Refining a nanobody against a ketosteroid isomerase-related protein

The starting design was a 122-residue nanobody, modelled against a ketosteroid isomerase-related protein from Alphaproteobacteria.

Target sequence: MTIHEIARAFTAACAEGRDADAQAFWADDVVSVEAMSGPMARAEGREALLAKARWWHENHEIHGVTVEGPWPNGDQFAVKFWMDVTPKGAARMQMDEIGLYTVRDGRIVEERFFYVTE

Starting nanobody: QVQLVESGGGSVQPGGSLRLSCVVSGYISSVSAIGWFRQVPGKGLEWVSGIVLEDGTTYYADSVKGRFTISQDNAKNTVYLQMNSLKPEDTAMYYCAAYLKKTGGYGLPAYWGKGTQVTVSS

Modelled complex:
Amino acid sequence: MTIHEIARAFTAACAEGRDADAQAFWADDVVSVEAMSGPMARAEGREALLAKARWWHENHEIHGVTVEGPWPNGDQFAVKFWMDVTPKGAARMQMDEIGLYTVRDGRIVEERFFYVTE
Amino acid sequence: QVQLVESGGGSVQPGGSLRLSCVVSGYISSVSAIGWFRQVPGKGLEWVSGIVLEDGTTYYADSVKGRFTISQDNAKNTVYLQMNSLKPEDTAMYYCAAYLKKTGGYGLPAYWGKGTQVTVSS
């Protein structure tokens, strides 16, 4: 698959809530990087990312998701997410983030997230 | 930016008590809520308790209800976690973390402390 085909298929899976289809693009050595410090700032390996995803769904109530993109460039593509969630123990919030995905050998090897922290 | 510093961890016997402190500094007015999380090595992160700073509303995981109390002292910019009736399963690294009034990725706390160890053993 070309980078454009991968980016479109991944973005569509995200937009339609097809988590398993999106996660199928992860390489075995995939890395996830957040724009924050702490124990969740970096996760390495497919198993760690699956555990992070399960934890996230157990700890958030999802009210809405909007997905825009993809925007490819070279071996990377960007996607914009808007989400309306209530985290356990916090107030309902809306968030915007950009995900930057690096592709190698038809698989996502890095996801890196960008959002406002101030 | 926001900085968080935990303290008050230590070793206690089952049934004992500890009080954790989380001192918040920096752009404190940007913080909407403080959460306590814990992690056992090799296990996933577990949410423990939270407080919405504006109205003082508190939340607890079922595993700690009735034993743990979260509170705030606005004059000291500090959030406390009073942990009573401690059990061996409460042994973990405890982190405080800050949710901002404006967004964070995946609805996660945007800033985290480095953690304080709590060990409950006979």

Residues are numbered sequentially along each chain, not by an antibody scheme. The nanobody's framework residues F37, L45, Y95 and W112 covered the target's S37–M40 loop and helix residue W55. Its A33, W47, V52, Y59 and Y99 gathered around the target's P87–A91 loop. In CDR3, Y106 lay against target E34, W56 and F113, L108 met target M36, M40, W55 and W56, and L100 and Y111 reached T117 in the target's C-terminal tail.

Nothing here was measured: the complexes were predicted, and effects on binding were computed from their interfaces. Each candidate was made from, and compared with, the best design so far, called the baseline.

1. The edits S32→N, T103→R and Y106→G were together predicted to improve binding. In CDR1, where serine had no steady contact, N32 rested on target A91 and hydrogen-bonded to its backbone. R103, like the threonine before it, only grazed the target. G106 gave up the tyrosine's packing but kept the backbone hydrogen bond to target W56, while the binder's L108 gained target E34 and its V52 gained target A91. Removing the ring may have let CDR3 settle better, though the edits were not separated. All three entered the baseline.

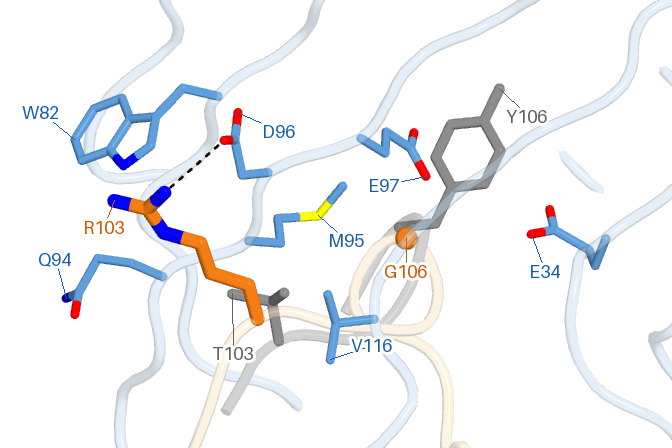
Y106→G and T103→R, with old side chains in gray, new ones in orange, and target residues including E34, D96 and V116 in blue. The close-ups each come from a single predicted structure, whose polar contacts are dashed; the discussion ignores those that don't recur across predictions.

2. G105→L was disfavored by the calculation. This CDR3 glycine had only brushed target E34 and Y115, whereas leucine packed against target M36 and Y115. Hydrophobic contact often helps, but here it may not have repaid the loss of glycine's backbone freedom. The baseline stood.

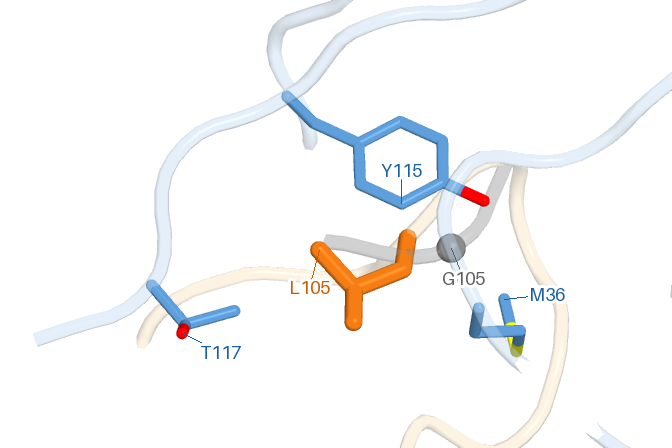
G105→L beside target M36, Y115 and T117.

3. With Y59→D in CDR2, predicted affinity was higher. The tyrosine had leaned on target G89, which the shorter aspartate scarcely reached. Less bulk beside this target loop may have helped, but no new contact explained the gain. D59 was carried forward.

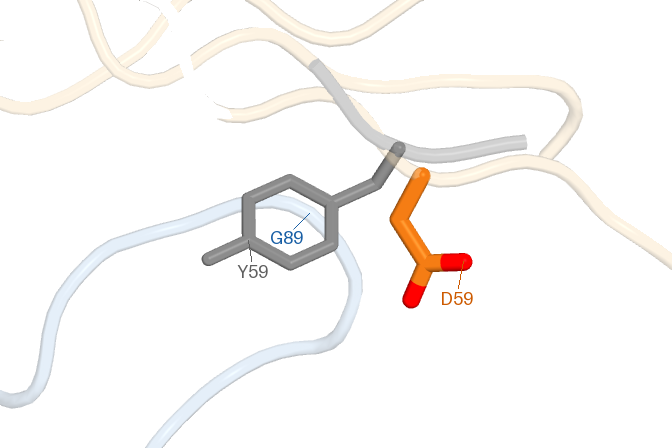
Y59→D near target G89.

4. G50→P with G106→S was predicted to destabilize the complex greatly. In CDR2, proline pressed on target G89, which glycine had only skimmed. S106 kept the backbone bond to target W56 and added a hydrogen bond to target E34. Elsewhere, the binder's L45 lost its backbone bond to target W55, and its V52 came away from target A91. Filling either glycine's space may have shifted the fit, and neither edit was kept.

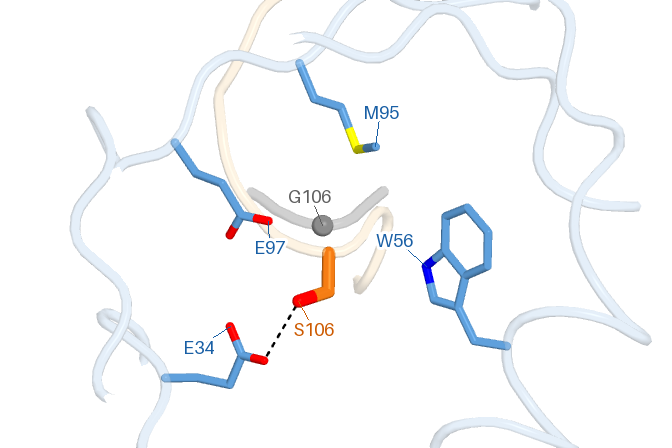
G106→S among target E34, W56, M95 and E97.

5. The calculation strongly disfavored Y99→G with G106→A. In the baseline, Y99 lay against target P87 and A90, and G106 bonded through its backbone to target W56. The candidate could not be placed reliably, so its contacts were unknown. Loss of the aromatic ring and crowding at position 106 were both plausible causes. The pair was dropped.

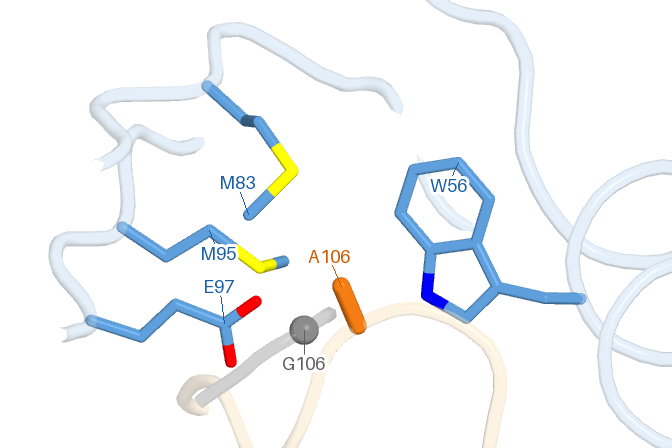
G106→A with target W56, M83, M95 and E97.

6. Y99→S, G106→N and G107→K gave a much lower predicted affinity. Again no dependable binding arrangement emerged. The edits removed the same ring and replaced the glycines whose backbones bonded to target W56 and H60. Such a close backbone approach may leave little room for side chains, although no single edit could be blamed. The baseline was retained.

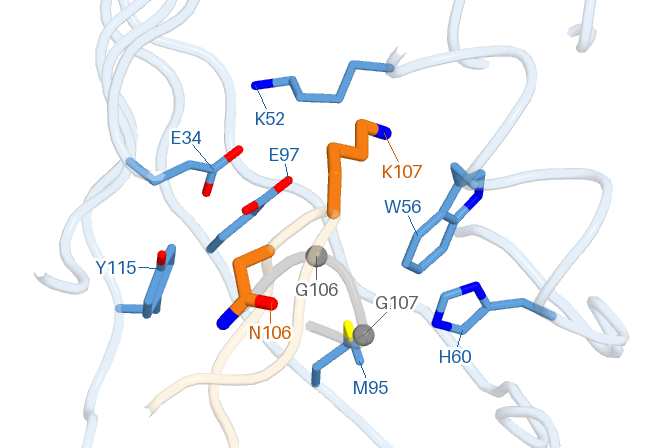
G106→N and G107→K with target residues including E34, W56, H60 and E97.

7. Y111→K was predicted to improve binding substantially. By this stage the tyrosine, at the end of CDR3, made only glancing contact with target T117 and E118. Lysine hydrogen-bonded to the backbone of target T117. The binder's Q1 also gained packing on target E118, its R103 bonded to that residue's backbone, and its Y99 reached target M93. A flexible, positive side chain probably suited the acidic tail better than a ring did. K111 joined the baseline.

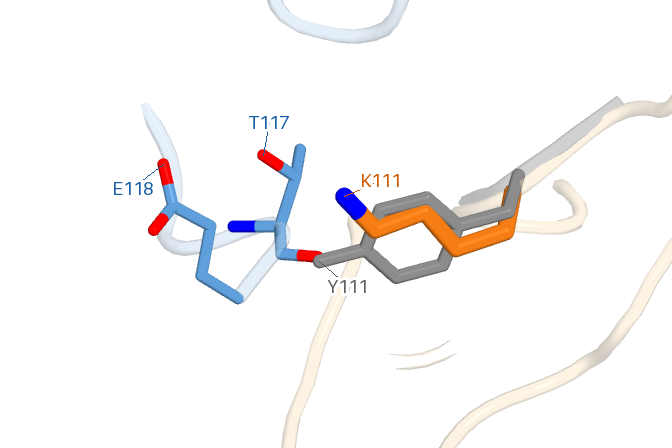
Y111→K beside target T117 and E118.

8. N32→Q with G105→N left predicted affinity about the same. Glutamine reproduced asparagine's contacts with target A91. N105 went beyond glycine's light contacts, forming hydrogen bonds to the target's strand backbone at Q94 and D96. The binder's W47 gained target K88 and G89 and its L100 gained target E118, but its R103 lost hold of target V116 and E118. Gains and losses may have cancelled, and the edits were not adopted.

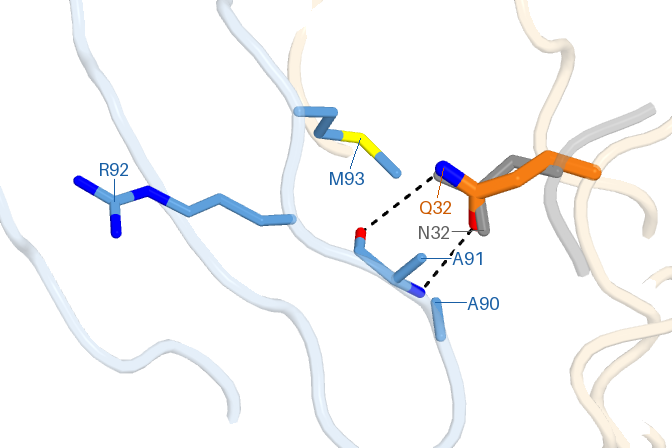
N32→Q next to target A90, A91, R92 and M93.

9. Combining V52→E, G106→Y and A110→F was predicted to impair binding severely. In the baseline, V52 rested on target A90 and A91, G106 made backbone bonds to target W56 and E97, and A110 touched target T117. The candidate's placement was too uncertain to interpret. A charge facing alanines, or large rings at close-fitting positions, could have disrupted the interface. None of the edits was kept.

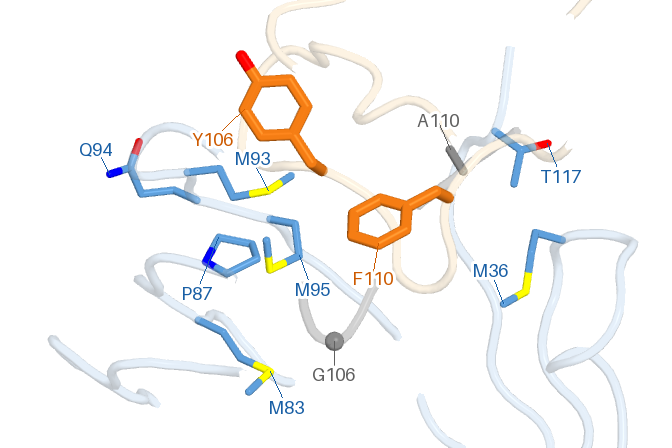
G106→Y and A110→F, with the candidate laid onto the baseline's pose, near target residues including M36, M83, M95 and T117.

10. The calculation was essentially indifferent to D55→S. Neither side chain at this CDR2 position had a lasting contact with the target, which probably explains the result. The binder's K111 picked up packing on target T117, but the baseline stayed as it was.

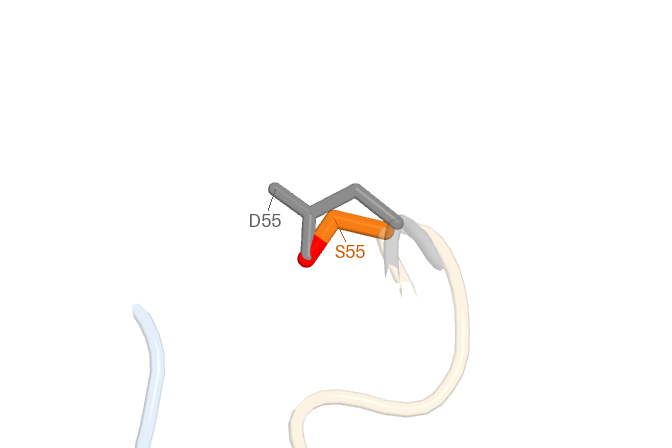
The binder's D55→S, with no target residue close enough to be drawn.

11. Predicted affinity was far lower after L100→E in CDR3. Leucine had lightly touched target M93 and T117, and glutamate was similarly loose against target M93 and E118. However, the binder's Y99 lost target M93, and its R103 lost both packing and hydrogen bonding with target E118. The added negative charge may have repelled the acidic tail, disturbing contacts beyond its own. L100 remained.

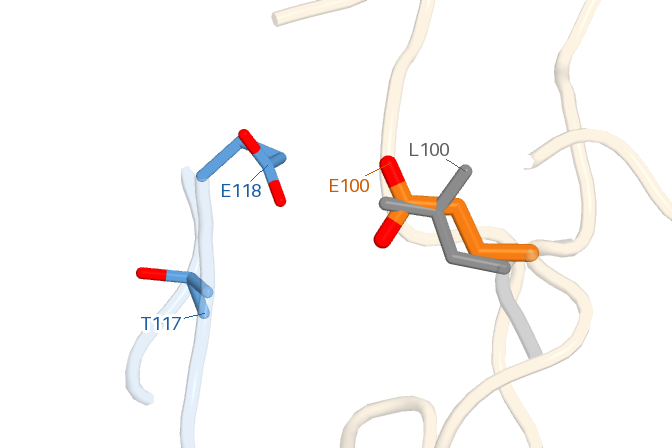
L100→E near target T117 and E118.

12. V52→Q, G104→E and G107→T made little difference to predicted binding. Q52 still lay on target A90 and A91, and E104 kept the backbone bond to target V116 while adding packing there. T107 preserved the backbone bond to target H60, hydrogen-bonded to target W56 and nestled among target W56, M83, V85 and M95, so this position had room for a side chain. The binder's W47 gained target K88 and G89, while its R103 traded its tail contacts for a backbone bond to target D96, perhaps offsetting the gains. The baseline was unchanged.

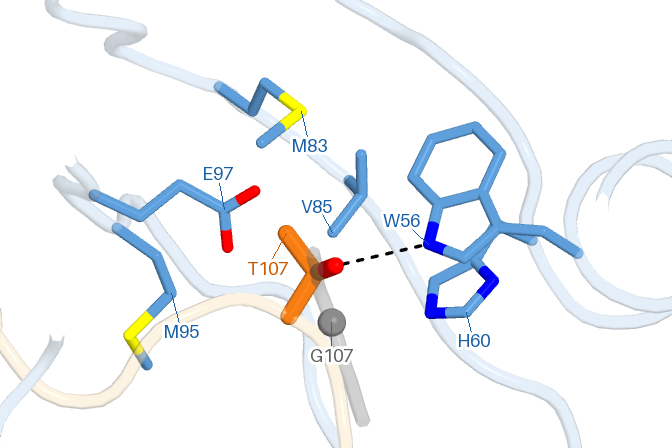
G107→T among target residues including W56, H60, M83, V85 and M95.

13. G50→S was predicted to destabilize the complex. Like proline earlier, serine turned a faint contact with target G89 into packing, and the binder's V52 again lost target A91. The repetition suggested that even a small side chain here nudged the target loop out of place. Glycine was retained.

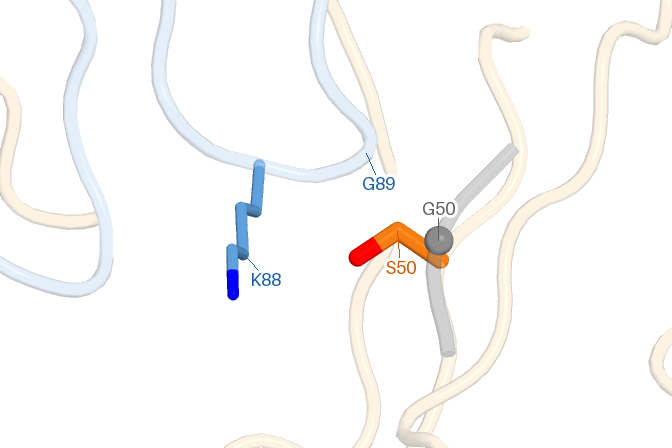
G50→S beside target K88 and G89.

14. I51→F with K102→D was favored by the calculation. In CDR2, position 51 hardly touched target G89 before or after, and in CDR3, aspartate gave up lysine's faint contact with target Q94. The binder's W47 gained packing on target G89, while its V52 lost target A91, so that loss did not always signal a poorer candidate. The contacts did not clearly explain the benefit. Both edits were carried forward.

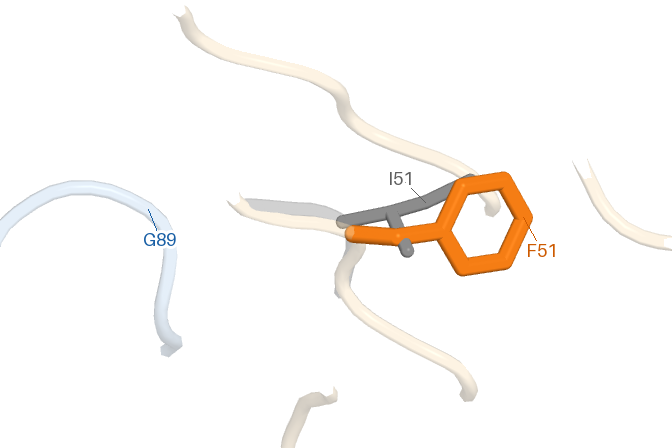
I51→F near target G89.

15. V52→A, P109→V and A110→L were heavily disfavored by the calculation. A52 stayed on target A90 and added a backbone bond to target G89, while V109, like proline, only skimmed target M36. L110 packed on target W55, whereas alanine had sat loosely by target M36 and T117. The binder's L45 also gained target W55, and its Y99 moved from target A90 to H60 and M95. Its W47 lost target G89, and its G104 lost the backbone bond to target V116. This pattern suggested a CDR3 pushed into a poorer arrangement, and the edits were discarded.

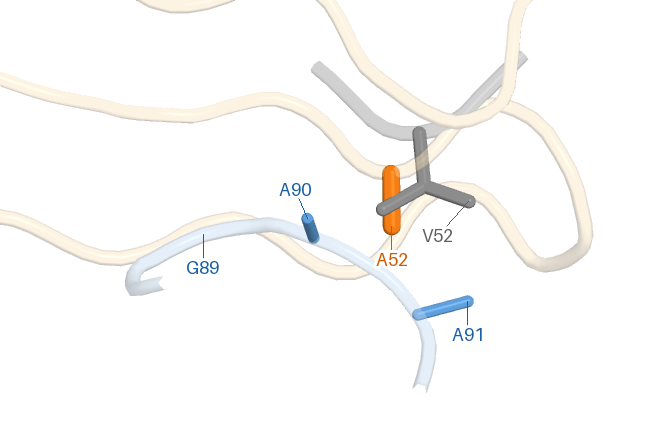
V52→A with target G89, A90 and A91.

16. The reversion N32→S left predicted affinity roughly level. Serine lost asparagine's hydrogen bond and packing with target A91, so these apparently contributed little in this baseline. That hinted that the first candidate's gain came from its CDR3 edits. N32 stayed.

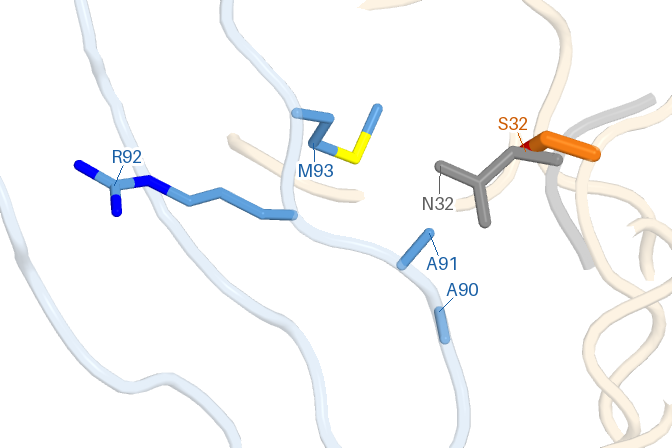
N32→S next to target A90, A91, R92 and M93.

The best design was candidate 14, carrying S32→N, I51→F, Y59→D, K102→D, T103→R, Y106→G and Y111→K. Its interface was confidently modelled, and its predicted affinity was far higher than the starting design's.

Final nanobody: QVQLVESGGGSVQPGGSLRLSCVVSGYISSVNAIGWFRQVPGKGLEWVSGFVLEDGTTDYADSVKGRFTISQDNAKNTVYLQMNSLKPEDTAMYYCAAYLKDRGGGGLPAKWGKGTQVTVSS

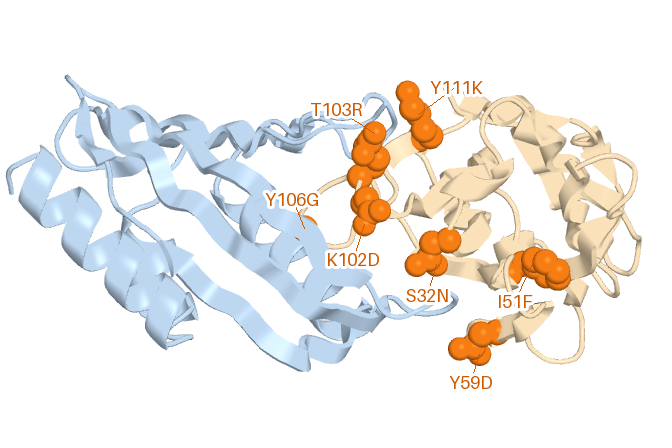
The whole final complex, with the target in pale blue, the binder in pale orange and side chains that differ from the start as orange spheres.

The predictions favored a binder that held three regions of this target. At the acidic tail, V116–E118, they favored positive, flexible side chains: the binder's K111 gave the clearest single gain, with R103 and the G104 backbone alongside. Glutamate at binder position 100 was strongly disfavored, although acidic residues at 102 and 104 were tolerated in combinations.

Around target M36, P39, M40 and W55, the binder's hydrophobic and aromatic F37, L45, Y95, L108 and W112 supplied the packing, though none was varied. Next to them, the backbones of its G106 and G107 bonded to target W56, H60 and E97. Glycine looked safest at 106, since every candidate replacing it fared far worse in the calculation, always alongside other edits. Position 107 could accommodate threonine.

At the target's P87–A91 loop, the favored designs kept aromatic W47 and Y99, glycine at 50, and aspartate rather than tyrosine at 59. Overall, the predictions argued against a side chain at binder position 50, leucine at 105 and, less certainly, bulk at 110 or removal of the Y99 ring, even where an edit added contacts.